The target is the HTH-type transcriptional regulator TtgR from Eubacteriales: MDNILTRKTEDKKELKRKVILKAAADVFSKKGYIETSIKDITNEAFISVGSFYSYFNNKEEILLQIFDEISNMSMNAASESSNALKDNVIQQFTISMTNAICIYAKNKEFAKILFVKSMGINELFENKRTEILDRTTVYLKMLLEHLNTKHLCGIDNIEITSVLLTHSIFGVITNWLDERLDCSIKDIIFTLCTYHLKALNIDYTAENINKYIDNVLESDYRELLN

The starting binder is a nanobody, numbered sequentially along its chain: QVQLQESGGGLVQPGGSLRLSCTASESIVGLFYMGWYRQISGKERELVARILMFGGDTDYSDSVKGRFTITRDNTKNTVYLQMNSLKRGDTAVYYCNALIPGRRGPEDIWGQGTQVTVSS

Predicted starting complex, target first:
Amino acid sequence: MDNILTRKTEDKKELKRKVILKAAADVFSKKGYIETSIKDITNEAFISVGSFYSYFNNKEEILLQIFDEISNMSMNAASESSNALKDNVIQQFTISMTNAICIYAKNKEFAKILFVKSMGINELFENKRTEILDRTTVYLKMLLEHLNTKHLCGIDNIEITSVLLTHSIFGVITNWLDERLDCSIKDIIFTLCTYHLKALNIDYTAENINKYIDNVLESDYRELLN
Amino acid sequence: QVQLQESGGGLVQPGGSLRLSCTASESIVGLFYMGWYRQISGKERELVARILMFGGDTDYSDSVKGRFTITRDNTKNTVYLQMNSLKRGDTAVYYCNALIPGRRGPEDIWGQGTQVTVSS
Repeated sequence: MDNILTRKTEDKKELKRKVILKAAADVFSKKGYIETSIKDITNEAFISVGSFYSYFNNKEEILLQIFDEISNMSMNAASESSNALKDNVIQQFTISMTNAICIYAKNKEFAKILFVKSMGINELFENKRTEILDRTTVYLKMLLEHLNTKHLCGIDNIEITSVLLTHSIFGVITNWLDERLDCSIKDIIFTLCTYHLKALNIDYTAENINKYIDNVLESDYRELLN
Repeated sequence: QVQLQESGGGLVQPGGSLRLSCTASESIVGLFYMGWYRQISGKERELVARILMFGGDTDYSDSVKGRFTITRDNTKNTVYLQMNSLKRGDTAVYYCNALIPGRRGPEDIWGQGTQVTVSS
């Protein structure tokens, strides 16, 4: 069993690692990946170059860990559901979508690196992004299979539907982060929710969807309500 | 990768109770299922109980319904199996399991197992 000292040391190192990731994301967002040096990152993080190498081997590793950080944060946020909502699939789905998308909006520098600014740099980054999409697709496939078992939706081809769900969400977010869509975060969430509920043949009211979205935004993401 | 650590196994008399715990190295809300399987000597591993992390639905095998209860504590990244009214037939190695979305399909993560022995 880990002792308190060992856990405190690991927590301190993990906190420092995240500080460096944040500094790297900020610099990558300003200068681009190719133009960023390790010195740029260490200056932003207020650490030495020697200290940097205690955490990371190179800037390529940092970018891959940024991918993992933002995708894991989004997935965890989507998966957090209130136990009091077990019998309201529409509310659970809407809250999950709102949380997942709000993580991207709250962490735009990380999200832009995943969806926009890493595109076309090298095959390693493309393969990592595809891995993230594949895992998201598998999660959604598993969820759709569960909903079908409970007769909460009627889907003939779960395999294709899970791909449609994944890529429609990621495609909309990519265009929004790349400033190719002039719309609010709420417009994105509402449209994705209602589009997919219709595709799953699940009846909803716009009033209820807006209420569920607004409750999450006001309680957990108030800073995004401008 | 998520790691699972079990505790709470042991020796107990018929009719007794035990509580198993399984702690994940990461947040359990992002997993798909978490639960318990057991392997009775000479048999294949079988589901005992599981919780769906999205929404909290539970599944129990027929052999344990009404006697075993699975619960979770998201703040401790822990799932519990309360085993009441234990029978000699419940003697097995109990494994914590998580089902996660892998790149090519669902992937199982297993604990090392904890022995439960029901004997007088």

Every structure and binding effect here comes from computation, and none has been measured at the bench.

We begin with L99V in the binder's CDR3, which is predicted to leave binding about unchanged. Leucine rests against the target's M142, and the shorter valine only grazes it, while binder D57 picks up a hydrogen bond to target H146. The starting design remains the parent.

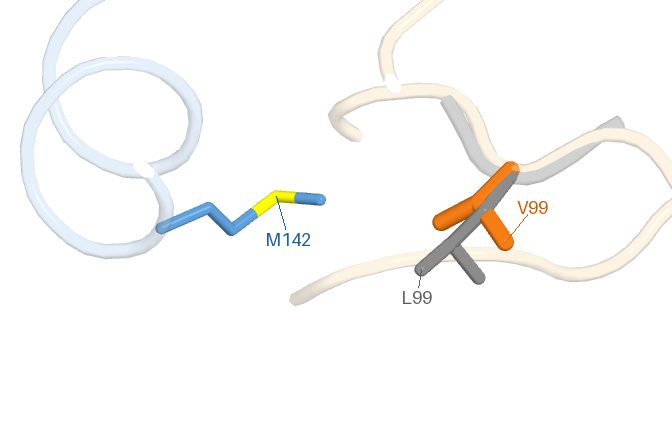
L99V beside target M142, with the old side chain in gray, the new one in orange and target residues in blue. Here and below, any dashes link polar atoms that lie close in one sampled model; the text follows the consensus of the predictions, so the two can differ.

V29L, in CDR1, is expected to help. Valine lies against target E80 and makes a backbone hydrogen bond to target S79. Leucine sits elsewhere, against the target's N72 and R135, where its extra reach probably lets it cover the nonpolar parts of those side chains. This mutant becomes the parent.

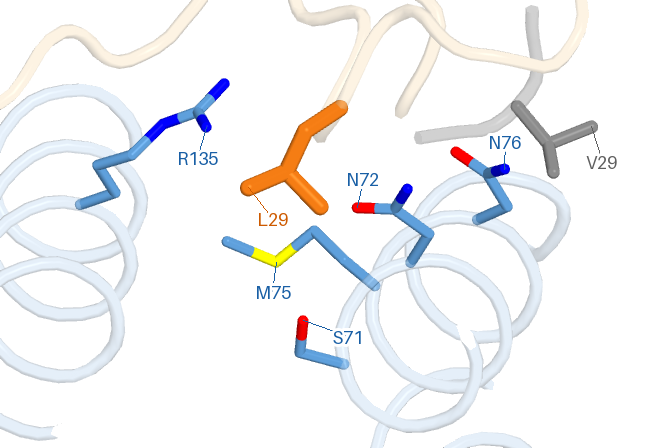
V29L with target N72, M75 and R135, the old binder laid onto the new pose.

Y33A, also in CDR1, is predicted to destabilize the complex severely. Tyrosine only brushes target H146, and alanine only brushes target M142, yet the binder adopts a different pose. Such faint contacts do not explain the loss. Perhaps the ring supports the binder's own loops. We keep the tyrosine.

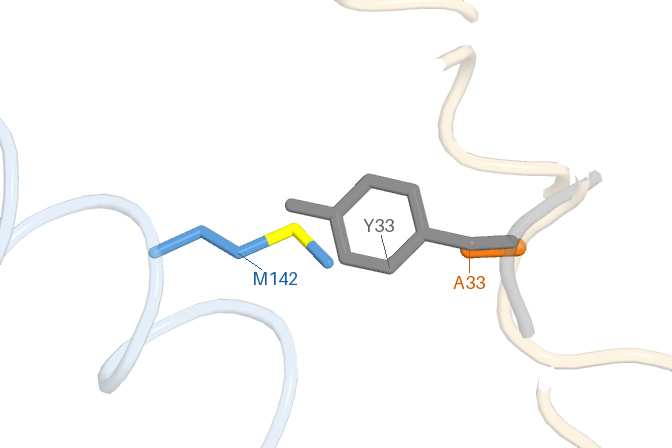
Y33A near target M142, the old binder laid onto the new pose.

The CDR1 mutant L29F+L31S is a better predicted binder. Where leucine met the target's N72 and R135, phenylalanine nestles among S71, M75, I132, R135 and T136, a largely nonpolar setting that should suit a broad ring. Position 31 stays peripheral, lightly touching target S79 and Y139 before, and N76 as well afterward.

Nearby, binder E26 gains a salt bridge to target K18, and the backbone at E26 and S27 gains hydrogen bonds to target N76 and N72, respectively. The ring is a tempting explanation, but neither mutation is tested alone. Both go into the new parent.

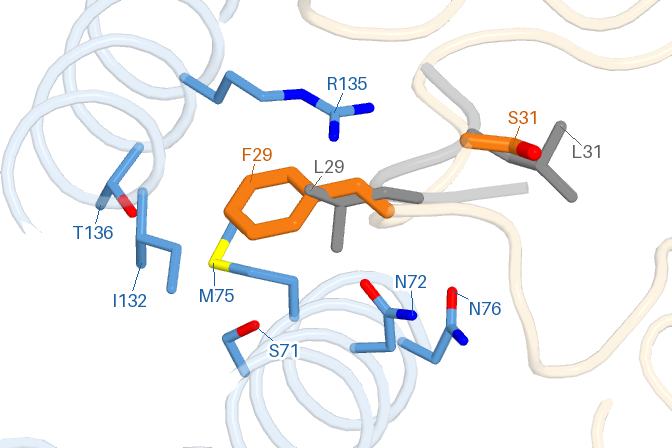
L29F+L31S with target S71, M75, I132, R135 and T136.

Next door, G30N is expected to hurt. Glycine makes a backbone hydrogen bond to target N76, whereas asparagine leans on target M75 and hydrogen-bonds to S79. Binder D57 also gains a bond to target H146. However, binder E26 and I28 lose their backbone bonds to N76, and F29 loses touch with target S71. Making room for asparagine seems to unseat the loop, and the parent stays.

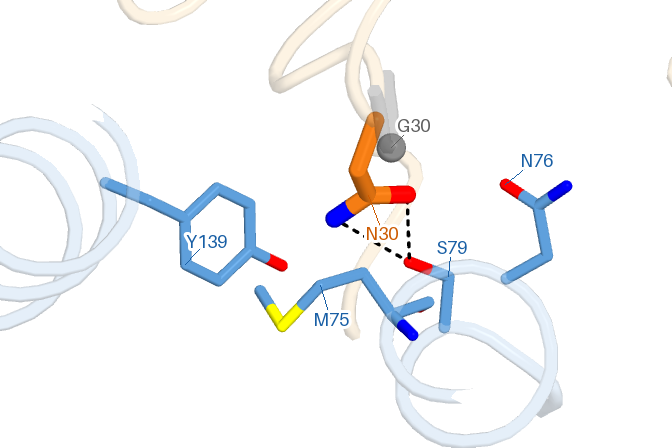
G30N with target M75, N76, S79 and Y139.

Over in CDR3, G105P is predicted to diminish binding sharply. Glycine skims target V138, and proline has no lasting contact. New contacts elsewhere do not make up for it: binder R72 and N74 hydrogen-bond to target S79 and N83, respectively, and binder P101 meets target M142. Proline restricts the backbone, so it may forbid a shape this loop needs. We set it aside.

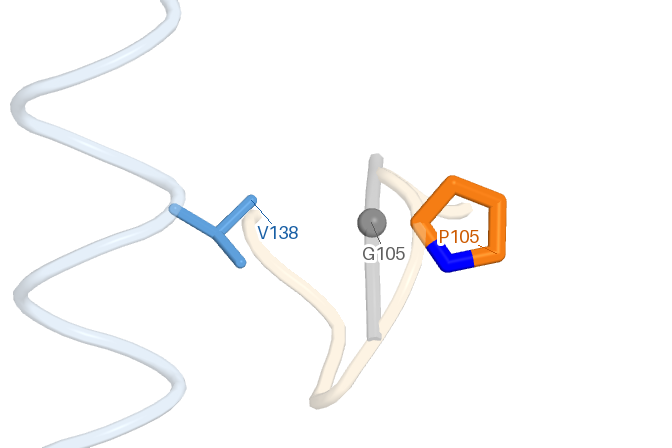
G105P near target V138.

F29S+F32L, in CDR1, gives a much poorer predicted binder. Serine hydrogen-bonds to target N72 and R135 but gives up the ring's contacts with S71, M75, I132 and T136. At position 32, phenylalanine spans the target's Y139, M142 and L143, while leucine keeps only M142. Binder residues 26 to 28 also lose their backbone bonds to the target. The new polar contacts apparently cannot replace the buried surface, though we cannot divide the blame between the mutations. Both rings stay.

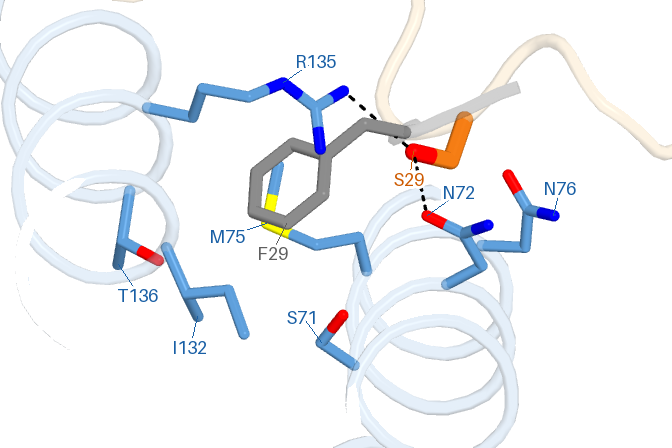
F29S, from F29S+F32L, with target N72, M75, I132 and R135.

Returning to CDR3, G105A makes no appreciable difference to predicted binding. Alanine, like glycine, just grazes target V138, while binder P101 settles against target M142 and P106 against V138. A methyl group is tolerated, then, which suggests that proline's trouble comes from its ring. The parent keeps glycine.

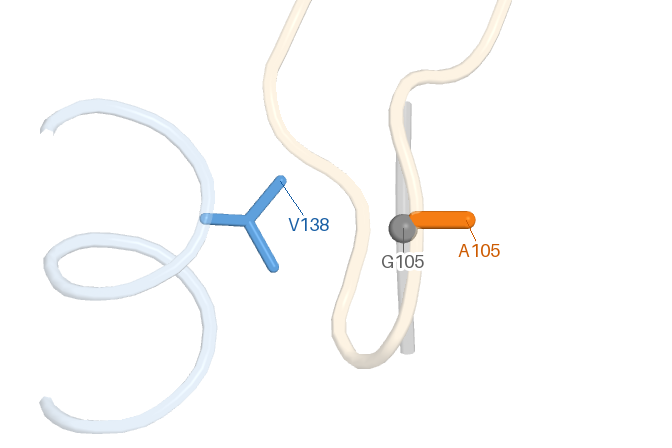
G105A near target V138.

I28Y+G30K, in CDR1, is expected to hurt badly. In the parent, both positions make backbone hydrogen bonds to target N76. In the mutant, neither holds a steady contact, and the binder sits in a different pose. The larger side chains may not fit where the loop runs so close to the target. Neither is kept.

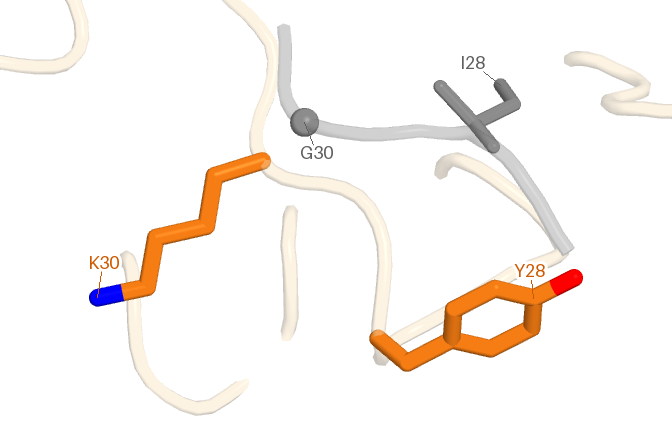
I28Y+G30K, the old binder laid onto the new pose, with no target residue near enough to draw.

With R103T in CDR3, the complex is predicted to be about as stable as before. Arginine lies along target E131 and D134 and forms a salt bridge with D134. Threonine gives up the bridge and rests against E131 and R135. The charge pair may be worth little because water competes for both partners. The parent is unchanged.

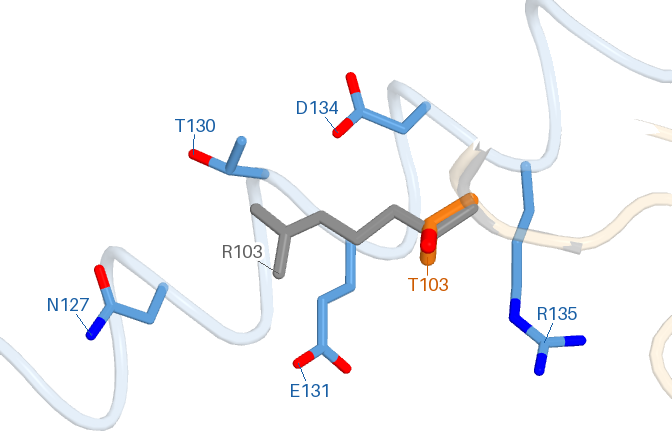
R103T with target E131, D134 and R135.

G30A+R104L, spanning CDR1 and CDR3, is expected neither to help nor to hurt. Alanine trades glycine's backbone bond to target N76 for contact with target M75 and Y139, while binder F29 slips away from target S71 and I132. At position 104, arginine and leucine alike hardly reach target V138. Gains and losses may cancel, and at least in this pairing, position 30 accepts a very small side chain. We stay with the parent.

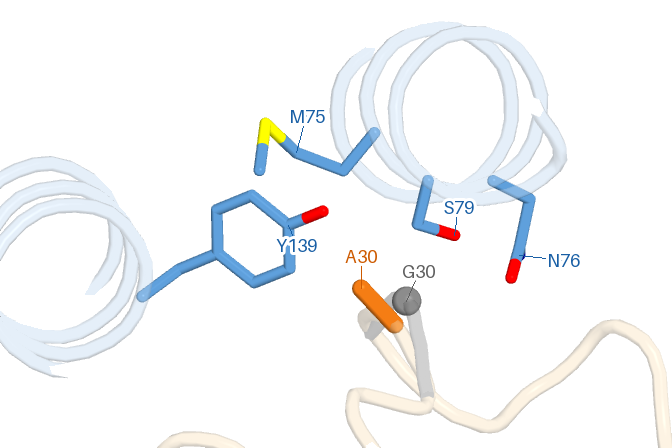
G30A, from G30A+R104L, with target M75, N76 and Y139.

I28Y on its own is predicted to destabilize the complex. Tyrosine keeps isoleucine's backbone bond to target N76, and binder P101 gains contact with target M142. But binder E26 loses its salt bridge to target K18 and its backbone bond to N76, and F29 loses target I132. The ring appears to disturb its neighbors, so isoleucine stays. The drop is smaller than with I28Y+G30K, suggesting that lysine adds damage of its own there.

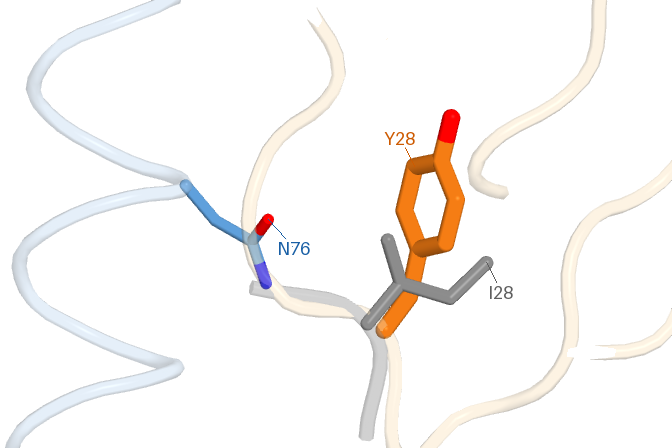
I28Y beside target N76.

In CDR2, G55F is about as good a predicted binder as the parent. Glycine's backbone hydrogen bond to target S81 gives way to a ring lying against the target's V89, Q92, L143, H146 and L147. Binder F54 also reaches target Y139, and binder N74 bonds to target N83. The contacts do not explain why so much new packing brings no gain, although losing glycine's bond and flexibility may offset it. The mutation is not carried forward.

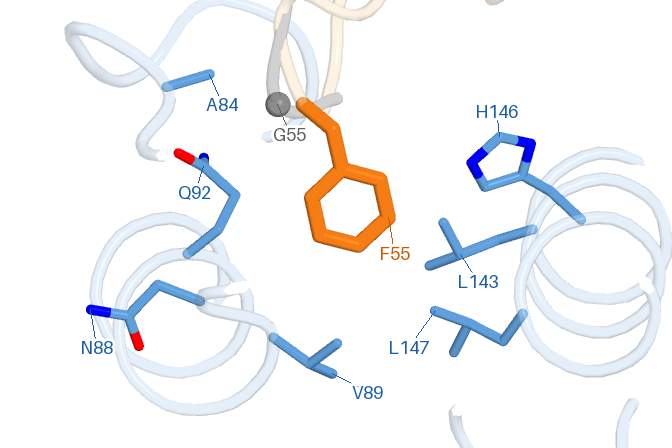
G55F with target V89, Q92, L143, H146 and L147.

S27H, in CDR1, is predicted to have little effect on binding. Histidine preserves serine's backbone bond to target N72 and adds a hydrogen bond to target E14. Meanwhile, binder E26 comes close to the like-charged target E69, and binder L99 loses its contact with target M142. These changes may balance out, and the parent stands.

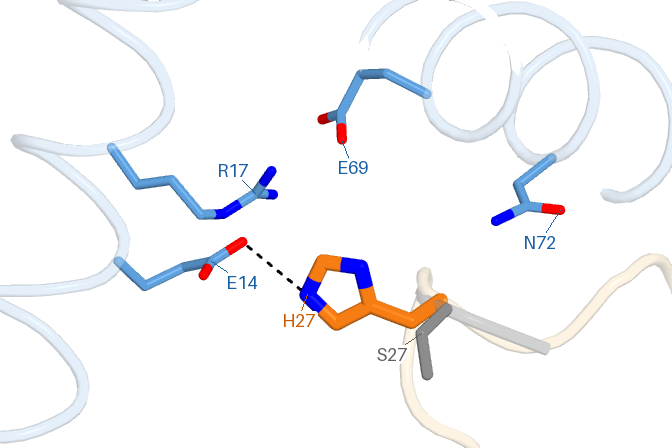
S27H with target E14, E69 and N72.

The best design overall therefore carries V29F+L31S, reached by way of leucine at position 29. It is a far better predicted binder than the starting design, and its interface is modelled with confidence.

Its sequence is: QVQLQESGGGLVQPGGSLRLSCTASESIFGSFYMGWYRQISGKERELVARILMFGGDTDYSDSVKGRFTITRDNTKNTVYLQMNSLKRGDTAVYYCNALIPGRRGPEDIWGQGTQVTVSS

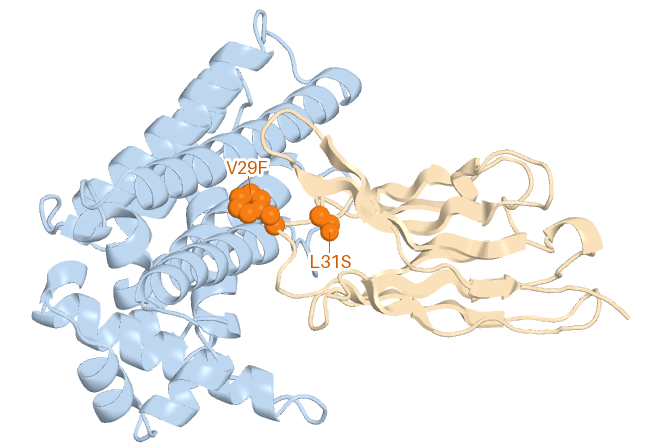
The whole final complex, with the target in pale blue, the binder in pale orange and side chains that differ from the start as orange spheres.

So what does this target want? The predictions favor a large hydrophobic side chain at binder position 29, with phenylalanine lodged among the target's M75, I132 and R135, and another ring at 32, over target Y139, M142 and L143. Around these rings, they favor a CDR1 backbone able to hydrogen-bond to target N72 and N76, with isoleucine at 28, glycine or possibly alanine at 30, and an acidic E26 facing target K8 and K18.

The modelled interface also draws on positions that are never varied. Binder F54 sits among target V89, F93 and L143, and L52 lies against target H146. Binder D57 pairs with target K150, despite the nearby negative charge of target D87, and P101 rests on target R135, V138 and Y139. Binder positions 27, 55, 99 and 103 each accept the substitution tried, without predicted gain.

The predictions argue against tyrosine at 28, asparagine or lysine at 30, proline at 105, and shrinking the rings at 29 and 32 together. They also favor keeping Y33, even though it scarcely meets the target. Above all, they favor adding hydrophobic contact in a way that leaves CDR1 seated against the target's helices.